Design review of a minibinder for a glycosyl transferase family 28 domain protein

The target is a glycosyl transferase family 28 C-terminal domain-containing protein from Sphaeropleales.

Target sequence: MVQTRGQRSVFVTVGTTKFEALIKAVDTPEFAAALAAKGYSQLIIQKGAGEYVPCKLLPAGATSAEHASGLKVQYFDFSPSLSEYISSAALIISHAGSGSIFETLHAGKPLIVVPNPLLMDNHQAELGNHLAAMQAVVCAAPDELLSAVTSLDTSQLKPFPAKNACGIIEKVDDFMGRHRATS

Starting binder: SQEIEDARRLAEELRVDIEQVKKEGFSPDFIAALQEFVSLAEEFVANGRSKGLLEKMSKVQLRIMLAQ

Predicted structure:
Amino acid sequence: MVQTRGQRSVFVTVGTTKFEALIKAVDTPEFAAALAAKGYSQLIIQKGAGEYVPCKLLPAGATSAEHASGLKVQYFDFSPSLSEYISSAALIISHAGSGSIFETLHAGKPLIVVPNPLLMDNHQAELGNHLAAMQAVVCAAPDELLSAVTSLDTSQLKPFPAKNACGIIEKVDDFMGRHRATS
Amino acid sequence: SQEIEDARRLAEELRVDIEQVKKEGFSPDFIAALQEFVSLAEEFVANGRSKGLLEKMSKVQLRIMLAQ
Repeated sequence: MVQTRGQRSVFVTVGTTKFEALIKAVDTPEFAAALAAKGYSQLIIQKGAGEYVPCKLLPAGATSAEHASGLKVQYFDFSPSLSEYISSAALIISHAGSGSIFETLHAGKPLIVVPNPLLMDNHQAELGNHLAAMQAVVCAAPDELLSAVTSLDTSQLKPFPAKNACGIIEKVDDFMGRHRATS
Repeated sequence: SQEIEDARRLAEELRVDIEQVKKEGFSPDFIAALQEFVSLAEEFVANGRSKGLLEKMSKVQLRIMLAQ
């Protein structure tokens, strides 16, 4: 990576999930142009378990390239840790996984939360809507994402409360995830 | 069963966590949500899985996430 002042990346993550609608929403020339117009210079996509690969911003077979908008685009499936991607980013666009949301908010990063409309009852929209009501995030469906980025003013986002209970929340989430589905 | 043991272990761990977060000045709402979840986990240990119990636990899980 070239280390220059003003390097501003957008990190898109679906964690380990399959959320192709989000990947498709960011993989468009219009979205790349919107990011470039906002002064972002990189788009880094964690696409997770989905089969769709970014093919409108990248040549076939490439995992990274400079797009005609001037945006440097890359993607990957998984990483053992997202902390470097989050800490280096100027904006995070994330699926509504509680771990991803709270890691980002506690790092003090601007966040757009994108609930997956295909997921069954798992509180994604409720969590996103509550955080948006607190003005801690922008919450947008995949088909609203372009307009959300176009109108984004990160200076209007409020800090999330300082105390960090991620370890406790993870224990609760792990239990509920393992046992929520009935057989 | 493994799910009963998972619930018992979680209740025990969360009881320890509650005492620590009381010392760290977490909000009364956060502490109350944790205490309620512990009670529901203990009900899970005593009575096993039910749809109604899991729905209550799911609602309290959301409260825990939002009250921190």

All structures and changes in binding described here are predictions from a computational model, not measurements.

The first trial puts leucine in place of Phe44, a residue in the binder's second helix that rests against the target's Phe175. The variant is predicted to bind much like the starting design, which remains the baseline. Leucine still reaches Phe175, and binder Glu13 gains a salt bridge to target Lys171. An aromatic ring seems unnecessary here when another hydrophobic side chain covers the same spot.

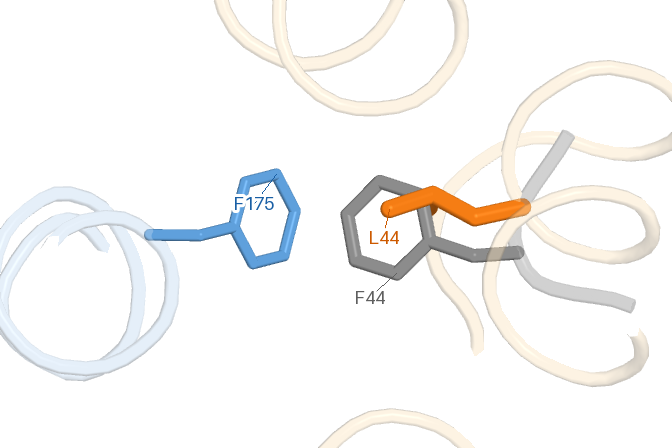
Leucine in place of Phe44 beside target Phe175, with the old side chain in gray, the new one in orange and target residues in blue. In every panel, a dashed line is a polar contact in that particular model; the discussion ignores those that don't recur across predictions.

Next comes asparagine in place of Glu24, in the binder's first helix, where the glutamate only grazes target Lys163. Benchmarked against the baseline, the variant comes out about level in predicted binding and is not kept. Asparagine is just as peripheral, so the lost charge was probably doing little.

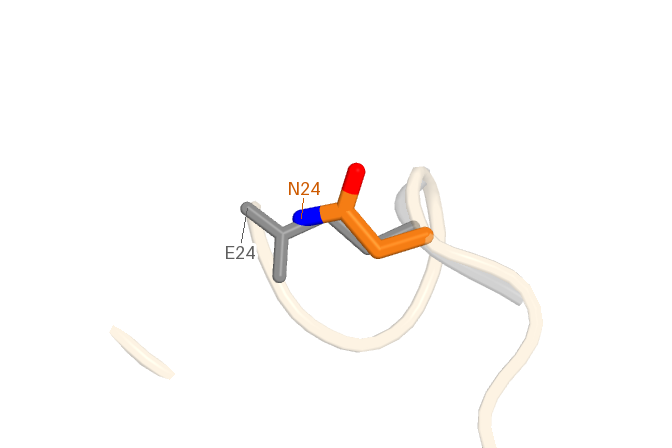
Asparagine in place of Glu24, with no target residue near enough to be drawn.

The third trial combines isoleucine in place of Asp6 with serine in place of Leu62. Asp6, in the binder's first helix, lies against target Phe175 and His179, hydrogen bonds to that histidine and forms a salt bridge with Arg178. Leu62, in the third helix, touches target His123, Glu126 and Leu127. Together the changes reduce predicted binding and are dropped. The model cannot place this variant reliably, so there are no new contacts to read. Losing the polar bonds at position 6 or the hydrophobic bulk at 62 could be responsible.

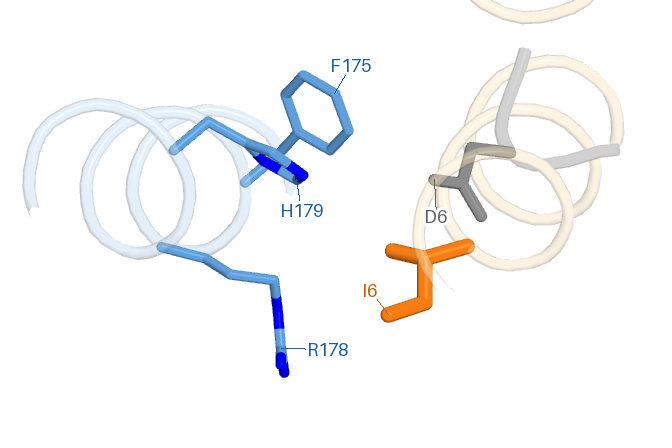
Isoleucine in place of Asp6, with target Phe175, Arg178 and His179.

The following trial uses isoleucine in place of Leu54, which sits in the binder's third helix against target His179. The change seems inconsequential for predicted binding, and the baseline stands. Isoleucine leans on target Arg180 instead, while binder Arg49 settles against His179 and binder Ser58 hydrogen bonds to Arg180. The contacts appear to be redistributed without net gain.

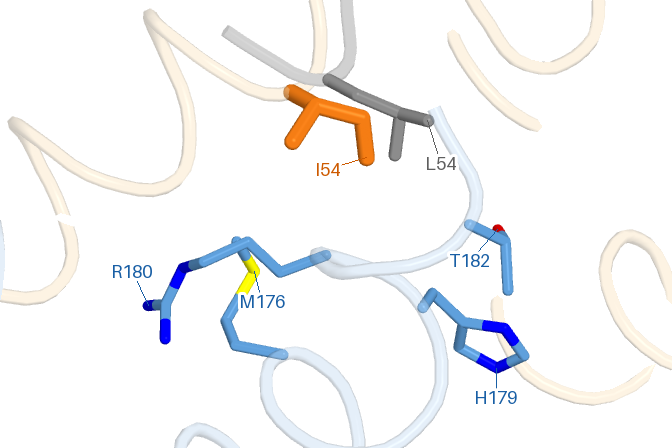
Isoleucine in place of Leu54, with target Met176, His179, Arg180 and Thr182.

Alanine in place of Asp17 alters a first-helix residue of the binder that touches target Ile168 and forms a salt bridge with Lys171. The change leaves modelled binding about as it is and is set aside. Alanine keeps the Ile168 contact but loses the bridge, and binder Arg49 again meets target His179. The bridge may be worth little, as is common where water competes for the charges.

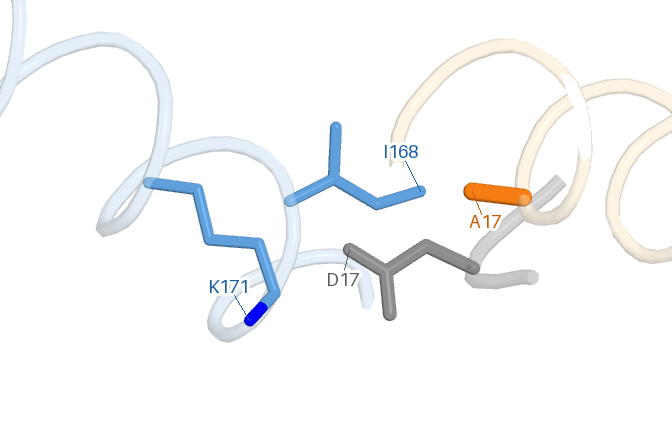
Alanine in place of Asp17, with target Ile168 and Lys171.

The sixth trial makes two charge reversals in the binder: lysine in place of Glu3 and glutamate in place of Arg49. Glu3, in the first helix, brushes target Phe175 and His179, while Arg49, in a loop, hydrogen bonds to the His179 backbone. This variant is expected to bind about as tightly as the baseline, and neither change is kept. Lys3 lies against His179, Glu49 only skims His179 and Ser183, and binder Ser58 bonds to target Arg180. Either these charges matter little or the effects offset each other.

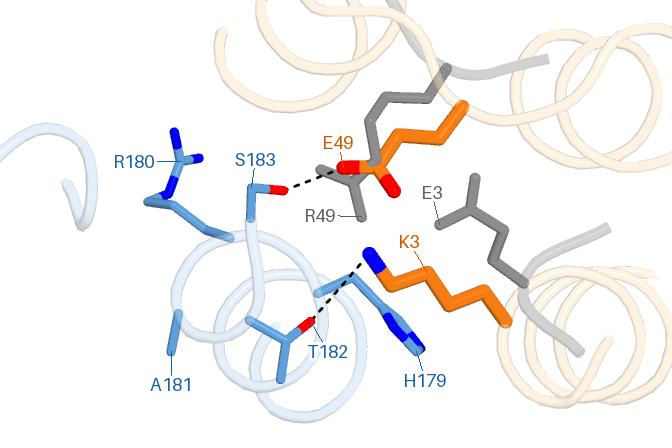
Glutamate in place of Arg49 and lysine in place of Glu3, with target His179, Arg180, Ala181, Thr182 and Ser183.

Next is phenylalanine in place of Leu10, in the binder's first helix, where leucine contacts target Lys171 and Phe175. Set against the baseline, the variant ranks about equally for predicted binding and is not adopted. The ring also reaches target Val172, and binder Phe30, Phe37 and Phe44 pick up contacts. However, binder Leu14 loses Val172 and Asp6 loses Phe175, so the larger side chain seems to gain surface partly at its neighbors' expense.

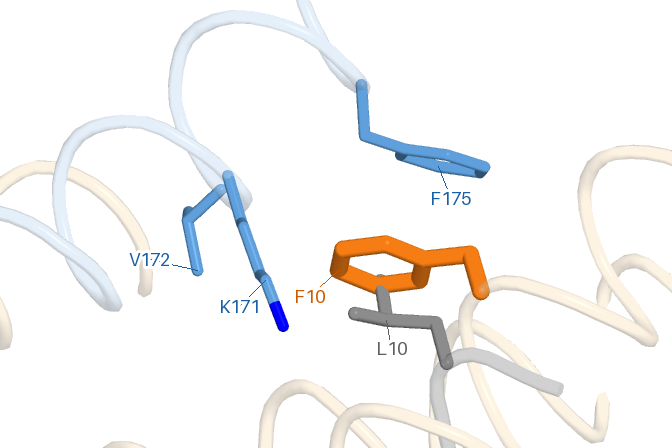
Phenylalanine in place of Leu10, with target Lys171, Val172 and Phe175.

Histidine in place of Phe26 changes a binder loop residue that lies along target Lys163, Asn164 and Ala165. In the prediction, this essentially leaves binding where it was, and phenylalanine stays. Histidine retains only Lys163, suggesting that the ring's other contacts contribute little in this pose.

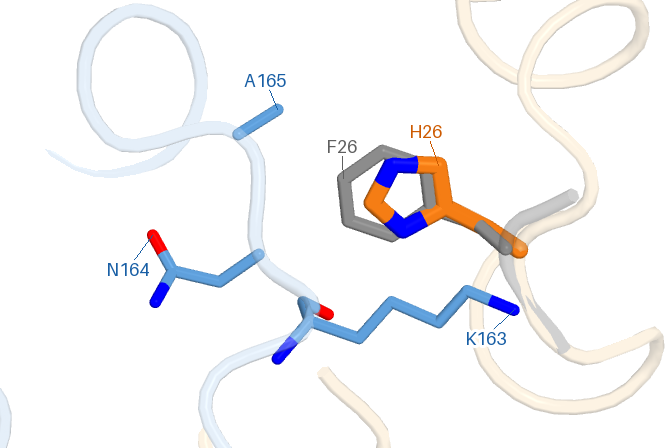
Histidine in place of Phe26, with target Lys163, Asn164 and Ala165.

The ninth trial puts tryptophan in place of Asp6, the binder's link to target Phe175, Arg178 and His179. It appears to make little difference to predicted binding and is not carried forward. Tryptophan gives up the salt bridge and hydrogen bond but spreads over all of these residues and target Asp174. Binder Glu13, Arg49 and Ser58 also gain contacts. Broader coverage may make up for the lost polar bonds.

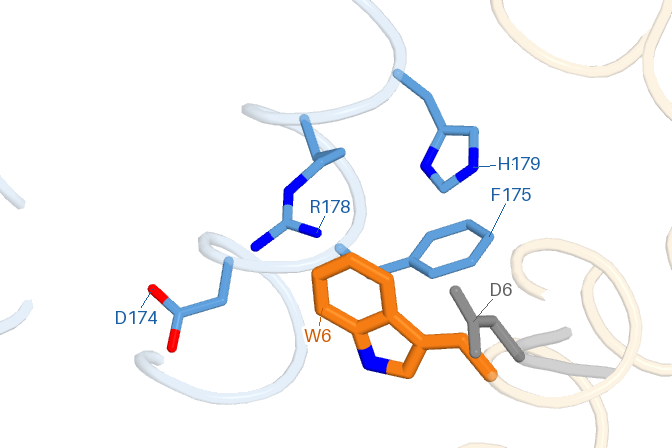
Tryptophan in place of Asp6, with target Asp174, Phe175, Arg178 and His179.

Tyrosine in place of Ile64 follows, at a position in the binder's third helix that touches target Val172. The change leaves computed binding roughly as it is, so isoleucine stays. Tyrosine meets the same valine, and binder Arg49 gains contact with target His179. The extra bulk apparently fits but finds no new partner.

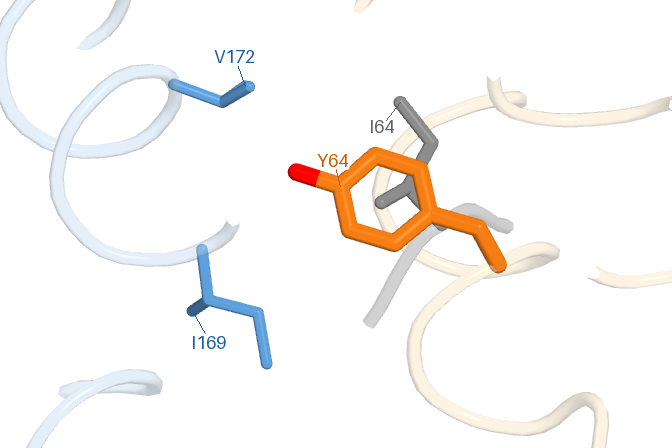
Tyrosine in place of Ile64, with target Ile169 and Val172.

The next trial uses glutamate in place of Asp6, again at the binder's contact with target Phe175, Arg178 and His179. The variant is predicted to bind about like the baseline, which is retained. Glutamate preserves the Phe175 contact, the Arg178 salt bridge and the His179 hydrogen bond, so there seems to be room for a longer acid.

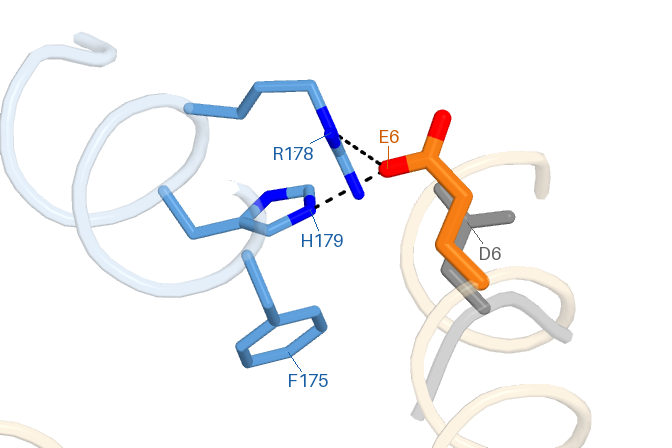
Glutamate in place of Asp6, with target Phe175, Arg178 and His179.

Asparagine in place of Asp6 removes the binder charge that pairs with target Arg178. Compared with the baseline, it ranks about the same in predicted binding and is not kept. Asparagine still touches target Phe175 and bonds to His179, so the salt bridge looks dispensable. Tolerance of such varied side chains points suspicion at Ser62 in the third trial, although isoleucine at position 6 is never tested alone.

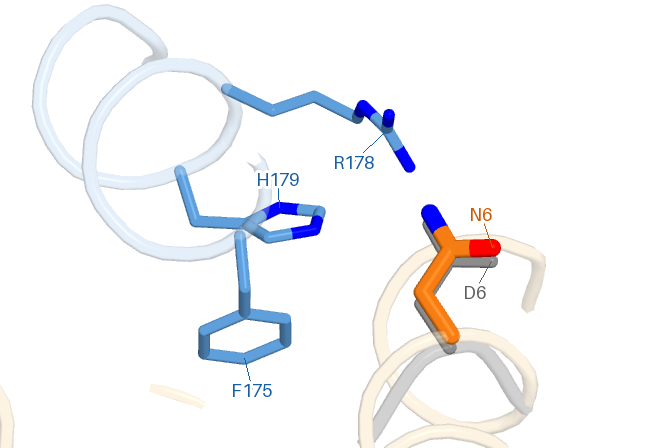
Asparagine in place of Asp6, with target Phe175, Arg178 and His179.

Then comes leucine in place of Phe30, which sits in the binder's second helix against target Ala165. The change boosts predicted binding, and this variant becomes the baseline. Leucine itself hardly reaches Ala165. Elsewhere, binder Glu24 gains a backbone hydrogen bond with target Lys163, and binder Gln61 and Met65 meet target His123. Binder Phe26 loses Ala165, and Met65 loses target Phe102. The smaller side chain may let the binder settle differently, but these exchanges do not clearly explain the gain.

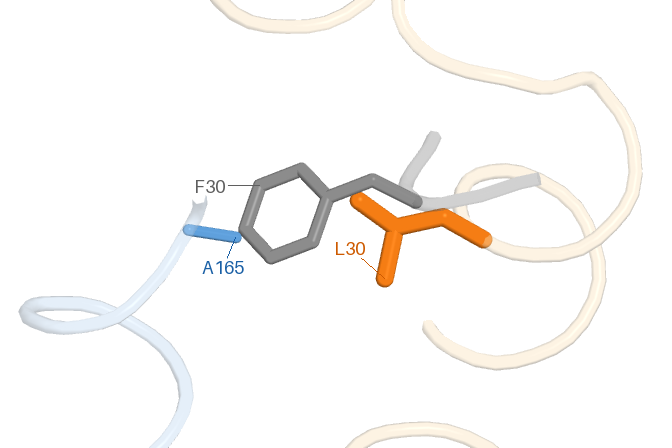
Leucine in place of Phe30, with target Ala165.

The next change is glutamate in place of Lys59, a residue in the binder's third helix with no consistent target contact. It proves strongly favorable to predicted binding and joins Leu30 in the baseline. The binder shifts on the target, bringing Glu59 and Ser58 against target Ser98 and binder Leu14 against Ile168. Binder Phe26 leaves target Lys163 and Asn164 for Cys166, and the Glu24 backbone bond disappears. Glutamate forms no salt bridge, so the benefit probably comes from the new seating as a whole. The contacts do not show why reversing the charge favors it.

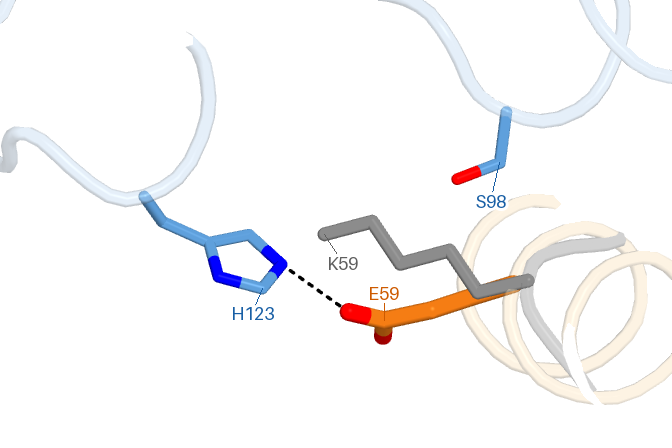
Glutamate in place of Lys59, with the old binder laid onto the new pose and target Ser98 and His123 drawn.

The following trial pairs aspartate in place of Glu3 with threonine in place of Ile64. Binder Glu3 has only glancing contact with target Phe175 and His179, while Ile64 now rests on both target Ile169 and Val172. The pair greatly weakens predicted binding and is discarded. Asp3 lies against His179 and hydrogen bonds to it, whereas Thr64 loses Val172 and scarcely reaches Ile169. Binder Val21 and Gln61 gain contact with target Ile168 and Val172, respectively. A smaller, more polar residue over this hydrophobic patch is the likelier cause, though neither change is isolated.

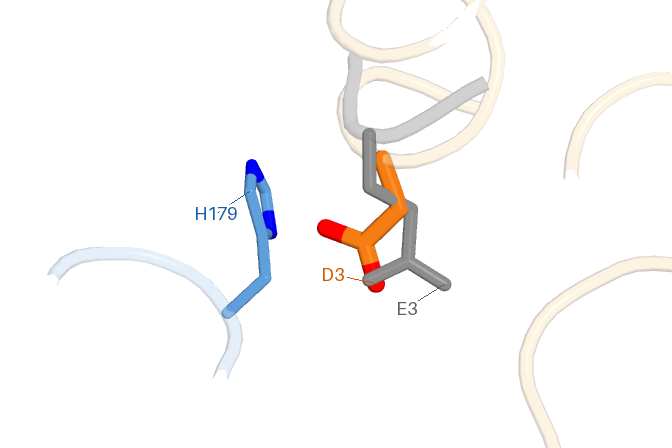
Aspartate in place of Glu3, with target His179.

Another pairing puts asparagine in place of Glu3 and tyrosine in place of Phe26. In the baseline, binder Glu3 skims target Phe175 and His179, and Phe26 touches target Cys166. The variant is predicted to bind more tightly, and both changes are kept. Asn3 lies against His179 and hydrogen bonds to it. Tyr26 keeps Cys166, reaches target Ala165 and bonds to its backbone. Binder Leu54 also gains contact with His179, and Gln68 bonds to target Asn164. Either new side chain could help by anchoring an edge of the interface, and the credit cannot be divided. Since Asp3 makes the same His179 bond in a variant predicted to be much weaker, that bond alone guarantees nothing.

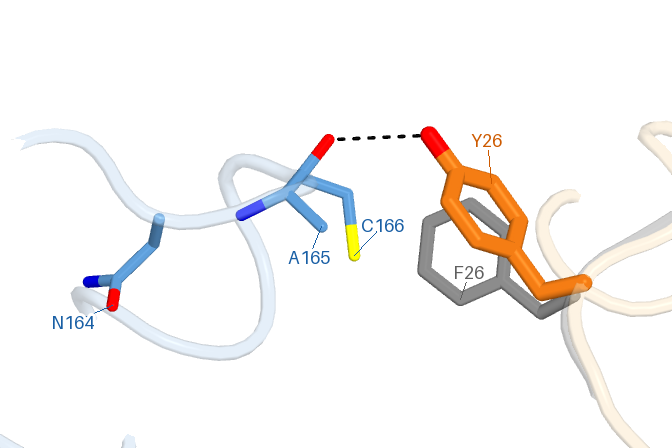
Tyrosine in place of Phe26, with target Asn164, Ala165 and Cys166.

This variant, carrying Asn3, Tyr26, Leu30 and Glu59, is the best overall. Its predicted binding is far better than that of the starting design, and its interface is modelled with confidence.

Final binder: SQNIEDARRLAEELRVDIEQVKKEGYSPDLIAALQEFVSLAEEFVANGRSKGLLEKMSEVQLRIMLAQ

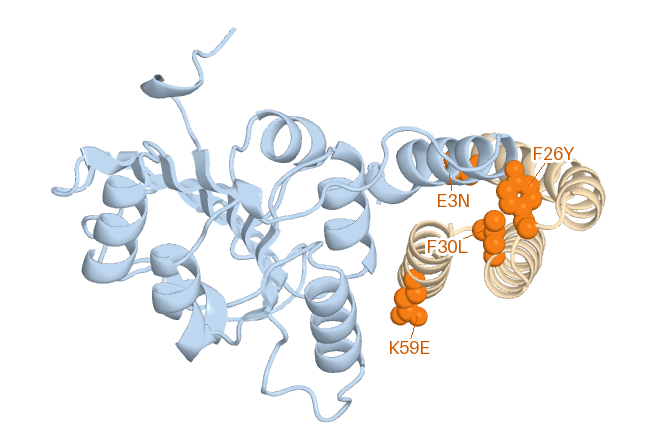
The final complex, with the target in pale blue, the binder in pale orange and the side chains that differ from the start as orange spheres.

The predictions favor hydrophobic cover along the target helix bearing Ile168, Ile169, Val172, Phe175 and Met176. Binder Ala7, Leu10, Leu14, Leu30, Leu34, Phe37, Phe44, Met57 and Ile64 supply it, and extra bulk at 10 or 64 brings no gain in the earlier pose. In the final pose, binder Leu62, Met65 and Leu66 cover a second, largely hydrophobic patch that includes target Ile101, Phe102, Leu105, Leu127, Leu131, Met134 and Phe160. The clearest single gains come from leucine over phenylalanine at binder position 30 and, above all, glutamate over lysine at 59, beside target Ser98.

Around this core, the predictions favor hydrogen-bonding side chains: binder Asn3 at target His179 and Tyr26 at the Ala165 backbone, which are supported only as a pair. Binder Gln61 also bonds to target Asp173 and Arg180, and Gln68 to Asn164 and Ala165, though neither is varied. The salt bridges from binder positions 6 and 17 appear optional, at least before the pose shifts. Small polar residues at binder positions 62 and 64 are best avoided, with the caveat that each predicted loss involves a second change.